A protein surface that mixes oily side chains with charged and polar ones poses a chemical puzzle: whatever a binder covers, it must make up for the water it displaces. Here that surface belongs to an OmpH family outer membrane protein from Alcanivorax, and its partner is an 80-residue minibinder. Every structure and effect below is computed, not measured.

Target: MMKKWIAVFAVMLPALAMAESRVGVIDPIGALQAADNVKSRMSALEKELGADEQRLNSLRQEVGKMQEKMQKEGMTMSSDQQEQMQTEGQQKMIEIQSLQRKLQKRANDAQRELLQEMEPKLQSAVAEVAKKENLDLVVSAQAVIYTKPDLDITEAVTKQLNKMK

Starting binder: SSPEERARELADELIALIENPVKFDQKRYKELNDEFMEVLKGNKRNPTVKRIGREVLKESQEHGVGAAAVVLLQLRLQGV

The predicted pose of the binder on its target:
């Protein structure tokens, strides 16, 4: 009685993998503000504008003292003395307004320059962190109501920014 | 709410310093501004805190005070 071999076919079913998206959350402004480059640029801006800000403050104090003197002593001053003080005060007010406009313009220019340089660097730093952490999507913290703390990549992005030059 | 009250307190002191140039204390201004920025950082979705921040920004810009602080405040309030 001959026994025949029974061939058994093992069917290997592929494991069905459920795709799961990995998400990071970033405060993009917080990442920039904590970056060494941005801190250094703000310190340099303070040094650049320090003298103008001090001069502006001194002029405001001088005008304030002139106004107080006119209120207290105006009746004992001659017409020529009053006119001279008024002319001097007007010249100081013109300089105050000029310094205010200069400082406002410089701050606006500095913000624009910072964003123009740092926006592409931020984008690259986020992409690099996302690659390292296998993230599929990164969203702004301002766009989410709730997030687990371990999804926050803000510090990692700042660290990546600090490596870039 | 505590963050809104703290932001209001800091903003009121900052604006008083900015609007009163005869008594402008730059060291006190920096201390207040640093603390105010920390409140903004901790409350980035709070519309009341952001509105208070826009008041401080407007006053600082109009008086030409704290140009570097203005840059950081503009970034926080206006976005990227």
């Amino acid at each position: 009685m001959m026994k025949k071999w029974i061939a058994v076919f093992a069917v290997m079913l592929p494991a069905l993998a459920m795709a799961e998206s990995r998400v990071g959350v970033i405060d993009p402004i917080g990442a920039l503000q904590a970056a060494d480059n941005v801190k250094s640029r703000m310190s340099a801006l303070e040094k650049e504008l320090g003298a103008d800000e001090q001069r502006l403050n001194s002029l405001r104090q001088e005008v304030g003292k002139m106004q107080e003197k006119m209120q207290k002593e105006g009746m004992t001053m001659s017409s020529d003395q009053q006119e001279q003080m008024q002319t001097e005060g007007q010249q100081k007010m013109i300089e105050i307004q000029s310094l205010q406009r200069k400082l406002q313009k410089r701050a606006n220019d500095a913000q624009r320059e910072l964003l123009q340089e740092m926006e592409p660097k931020l984008q690259s730093a986020v992409a690099e962190v996302a690659k390292k952490e296998n993230l599929d999507l990164v969203v702004s913290a301002q766009a989410v109501i709730y997030t687990k703390p371990d999804l926050d990549i803000t510090e990692a992005v700042t660290k990546q920014l600090n490596k870039m030059k | 709410s505590s963050p809104e009250e703290r932001a209001r307190e800091l903003a009121d002191e900052l604006i008083a310093l900015i609007e009163n140039p005869v008594k402008f204390d730059q060291k006190r201004y920096k201390e207040l501004n640093d603390e105010f920025m920390e409140v903004l950082k901790g409350n980035k979705r709070n519309p009341t805190v952001k509105r208070i921040g826009r008041e401080v920004l407007k006053e600082s810009q109009e008086h030409g005070v704290g140009a570097a602080a203005v840059v950081l405040l503009q970034l926080r309030l206006q976005g990227v």

All substitutions are in the binder. Each variant is built from and compared with the current lead, initially the starting design.

Problem: What are Q61L and H63V likely to do to binding? In binder helix 3, Gln61 has a backbone hydrogen bond with target Gln104, and His63 rests against target Arg60.

Solution: They are predicted to diminish it. The binder adopts a different pose, with Leu61 against target Val63, Met66 and Gln67, and its own Val63 against target Met93. The original polar pair may help set the orientation.

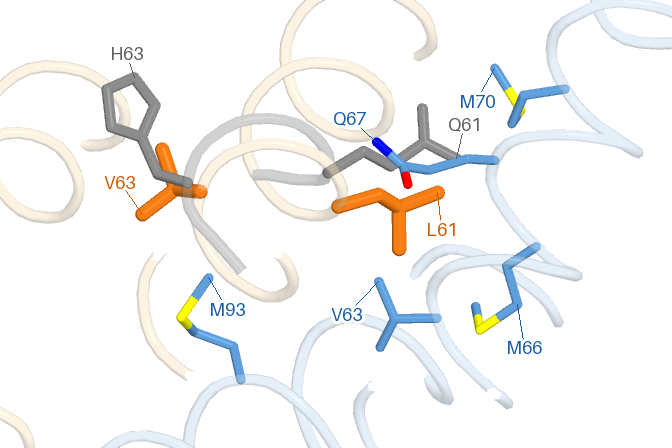
Q61L and H63V near target Val63, Met66, Gln67 and Met93, with the old binder overlaid on the new pose (old side chains gray, new orange, target blue). The close-ups each come from a single predicted structure, whose polar contacts are dashed; the description keeps to bonds found in a majority of the models.

Problem: Do A67V and Q74M improve recognition of the target? In binder helix 4, Ala67 has a backbone hydrogen bond with target Glu53, and Gln74 touches target Gln111.

Solution: Yes, predicted recognition improves, and this becomes the current lead. Val67 keeps the bond and nestles among target Leu45, Leu49, Leu103 and Ala107, while Met74 meets target Asn108 and Gln111. Greater hydrophobic burial is a plausible reason, though neither substitution can be credited alone.

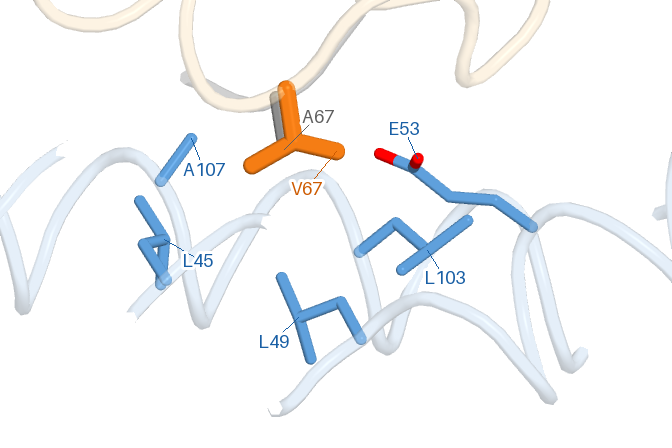
A67V among target Leu45, Leu49, Glu53, Leu103 and Ala107.

Problem: Can I order H63D without worrying about losing binding? Binder His63 lies against target Arg60 and has a backbone hydrogen bond with target Gln100.

Solution: No, predicted binding drops sharply. Asp63 forms a salt bridge with Arg60, but the Gln100 bond disappears, as does binder Ile18's backbone bond with Arg60. The new charge pair apparently cannot repay the disruption around it.

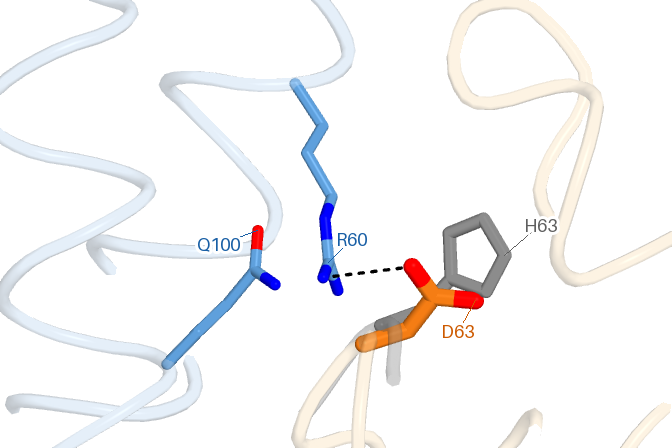
H63D beside target Arg60 and Gln100.

Problem: Does K44L raise, lower or preserve binding? Lys44, in a binder loop, forms a salt bridge with target Asp27 and touches target Ala141 and Gln142.

Solution: It raises predicted binding and is carried forward. Leu44 gives up Asp27 but stays against Ala141 and Gln142. Perhaps leucine offers similar packing without the cost of stripping water from a charge.

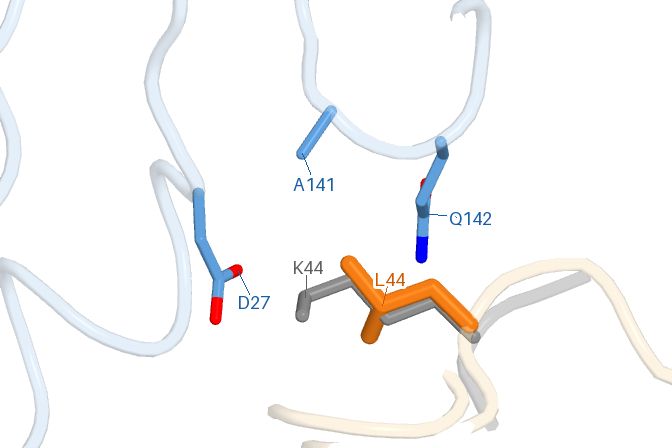
K44L beside target Asp27, Ala141 and Gln142.

Problem: Gain, loss or no change from E19Y and L75E? Glu19 in binder helix 1 grazes target Arg60, while Leu75 in helix 4 sits against target Ile29, Leu114 and Leu115.

Solution: A large predicted loss, and the binder can no longer be placed with confidence. Pushing a carboxylate into a hydrophobic patch is the likelier cause, but Tyr19 may contribute.

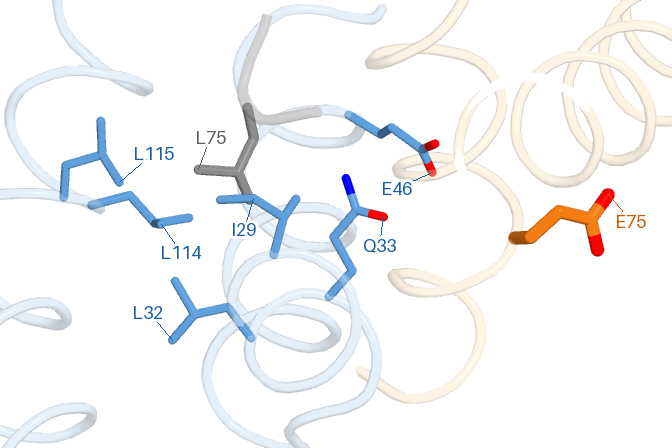
L75E near target Ile29, Leu114 and Leu115, with the variant overlaid on the earlier pose.

Problem: Is V22P neutral for binding? Val22, in a binder loop, only brushes target Gln61.

Solution: No, it is predicted to be detrimental. Pro22 picks up a backbone hydrogen bond with target Gln61 as binder Pro21 loses one. Consecutive prolines may constrain the loop awkwardly.

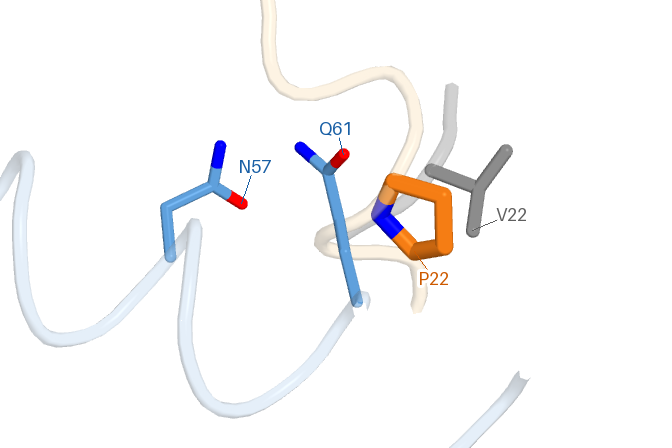
V22P near target Asn57 and Gln61.

Problem: What is R45E likely to do to binding? Binder loop residue Arg45 hydrogen-bonds to the backbone of target Gln142 and leans on target Ile145.

Solution: It is expected to diminish it. Glu45 scarcely reaches Gln142, and binder Leu44 loses target Ala141. Glutamate is shorter and lacks arginine's hydrogen-bond donors, which probably loosens this loop's hold.

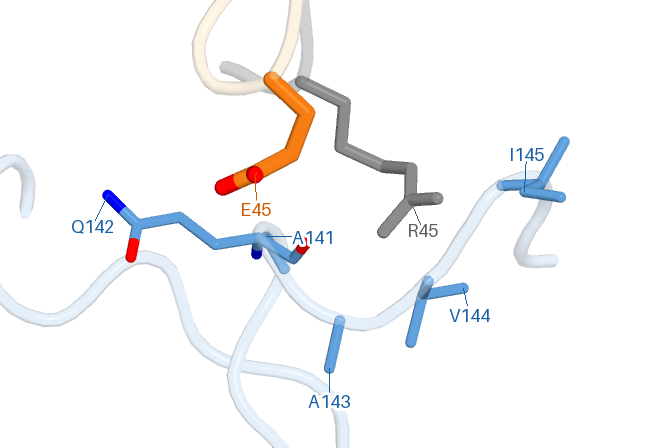
R45E alongside target Ala141 through Ile145.

Problem: Do A68L and M74L improve recognition? In binder helix 4, Ala68 touches target Glu46, and Met74 contacts target Ala107 and Gln111.

Solution: No, modelled recognition worsens. Leu68 adds target Met42 and Leu45, and Leu74 meets target Asn108 and Gln111, but binder Val67 loses Leu45. Extra bulk at 68 might nudge the helix aside, although the two effects cannot be separated.

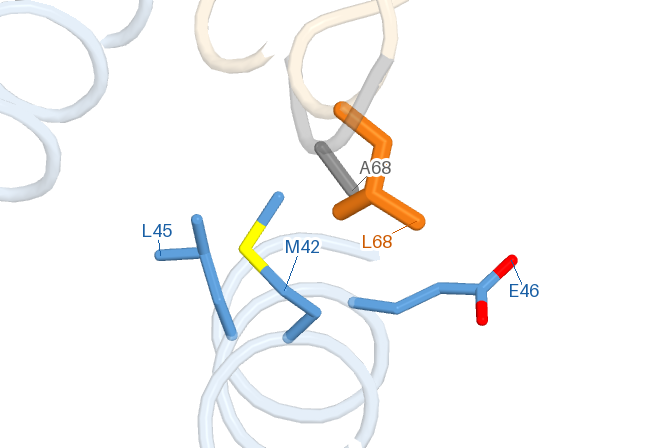
A68L beside target Met42, Leu45 and Glu46.

Problem: Can I order L72F without risking binding? Leu72 in binder helix 4 touches target Gln33 and Met42, with a backbone hydrogen bond to Gln33.

Solution: No, binding is predicted to drop. Phe72 also reaches target Leu32, Val38 and Leu114, but binder Val67 and Leu75 both lose contacts. The ring seems to gain its foothold at its neighbors' expense.

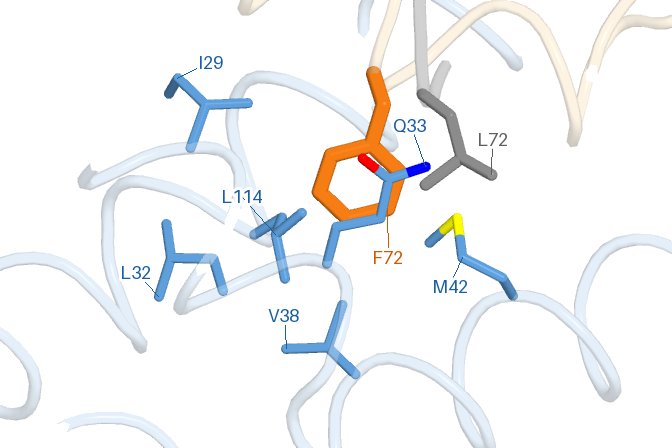
L72F among target Leu32, Gln33, Val38, Met42 and Leu114.

Problem: Does L72S raise, lower or preserve binding? It replaces the same leucine, which lies against target Gln33 and Met42.

Solution: It roughly preserves predicted binding, and the current lead keeps Leu72. Ser72 sheds the packing but retains the backbone bond with Gln33, suggesting that leucine's side chain adds little here.

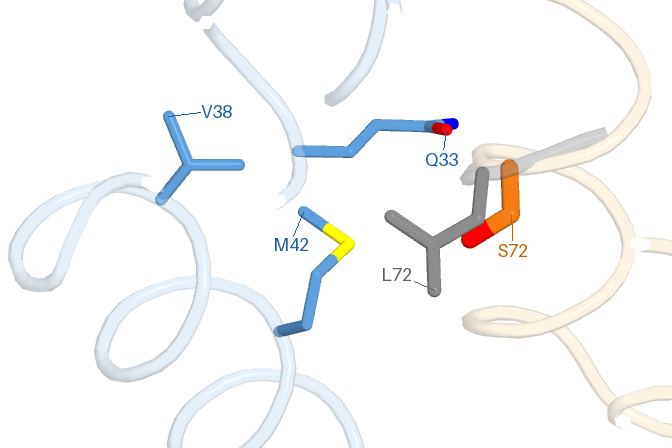
L72S near target Gln33, Val38 and Met42.

Problem: Gain, loss or no change from Q26K and V80L? Neither Gln26 in binder helix 2 nor Val80 at the binder's C-terminus touches the target consistently.

Solution: A predicted gain, and both enter the current lead. Leu80 settles against target Pro28 and Ile29, while Lys26 finds no lasting partner. Leucine's longer reach is the natural explanation, though it is not tested alone.

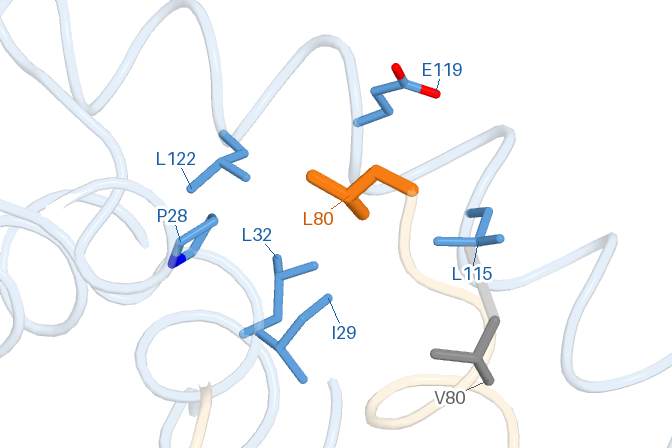
V80L near target Pro28 and Ile29, with the old binder overlaid on the new pose.

Problem: Is the pair H63N and R76Y neutral for binding? Binder His63 contacts target Arg60 and Gln100, while Arg76 in helix 4 forms a salt bridge with target Asp27 and touches target Ile29.

Solution: No, it is computed to be highly detrimental. Asn63 hydrogen-bonds to Arg60 and Tyr76 to target Gln33, but the Gln100 bond and Asp27 salt bridge are gone. Either loss could matter.

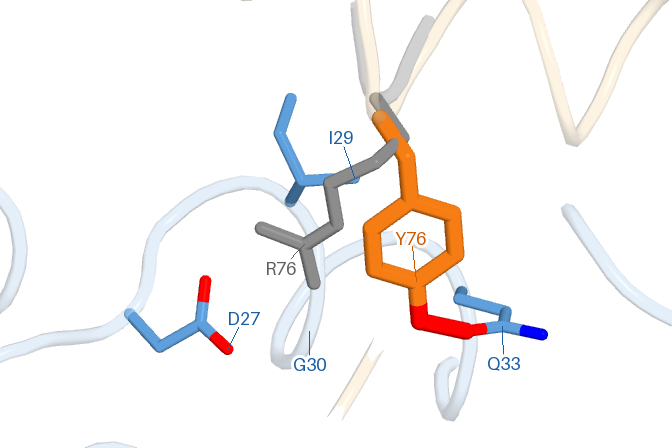
R76Y beside target Asp27, Ile29 and Gln33.

Problem: What are P21K and L72I likely to do to binding? Binder loop residue Pro21 rests on target Arg60 and Gln61, with a backbone hydrogen bond to the latter. Binder Leu72 contacts target Gln33 and Met42.

Solution: They are predicted to weaken it. Lys21 makes no stable contact, and Ile72 keeps the packing but loses the backbone bond with Gln33. A looser loop, a beta-branched residue in the helix, or both could be responsible.

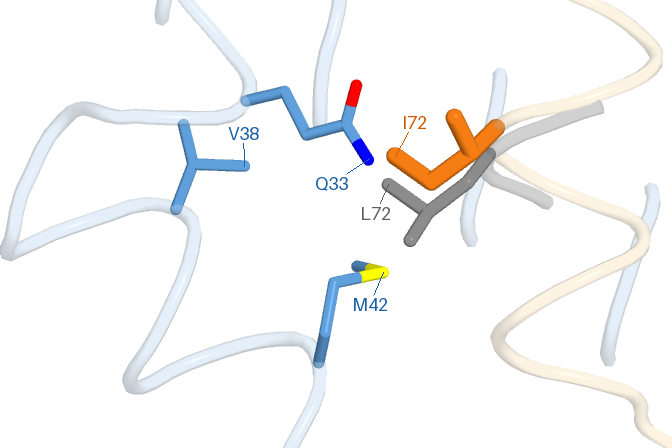
L72I near target Gln33, Val38 and Met42.

Problem: Does V67K improve recognition? Binder Val67 sits among target Leu45, Leu49, Leu103 and Ala107.

Solution: No, predicted recognition is far worse. Lys67 forms salt bridges with target Glu46 and Glu53 but abandons Leu45, Leu103 and Ala107. Those charge pairs appear to be a poor trade for hydrophobic burial.

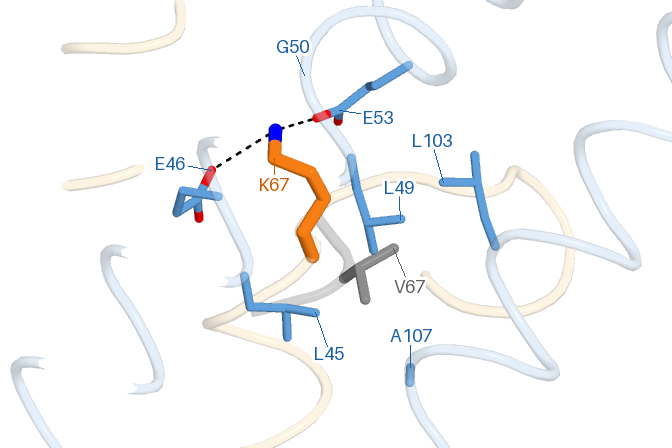
V67K among target Leu45, Glu46, Leu49, Glu53, Leu103 and Ala107.

Problem: Can I order P21N without losing binding? Binder Pro21 lies against target Arg60 and Gln61.

Solution: No, binding is expected to fall. Asn21 still touches Arg60 and bonds backbone to backbone with target Gln61, but binder Ile18 and His63 lose their backbone bonds with the target. Proline's rigidity may keep this region aligned.

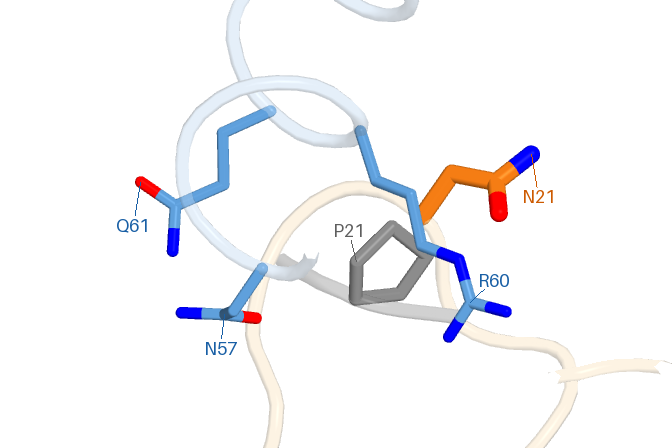
P21N near target Asn57, Arg60 and Gln61.

The best design carries Q26K, K44L, A67V, Q74M and V80L. It has a confidently modelled interface and is predicted to bind far better than the start.

Final binder: SSPEERARELADELIALIENPVKFDKKRYKELNDEFMEVLKGNLRNPTVKRIGREVLKESQEHGVGVAAVVLLMLRLQGL

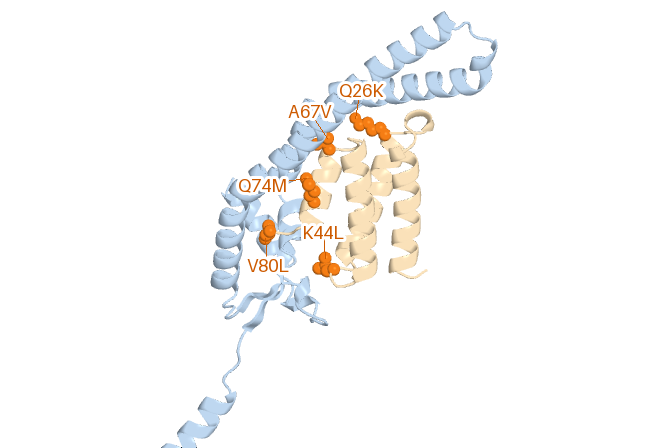
The final complex, with the target pale blue, the binder pale orange and side chains that differ from the start as orange spheres.

For this target, the predictions favor a hydrophobic face on binder helix 4. Valine at 67 fits the patch around target Leu45 and Leu103, and leucine at 75 covers target Ile29, Leu114 and Leu115. Binder Ala68, Val71 and Met74 fill out that face, and Leu80 extends it to target Pro28, though the evidence for most of these comes from paired substitutions or contacts alone. Binder position 72 accepts leucine or serine but disfavors phenylalanine.

Around that face, the predictions favor a binder with Leu44 and Arg45 against target Gln142, Pro21 and His63 against target Arg60, and probably Arg76 paired with target Asp27. They argue against charges in the hydrophobic patches, acidic residues at binder positions 45 and 63, a second proline at 22, and bulk that wins new contacts by displacing existing ones.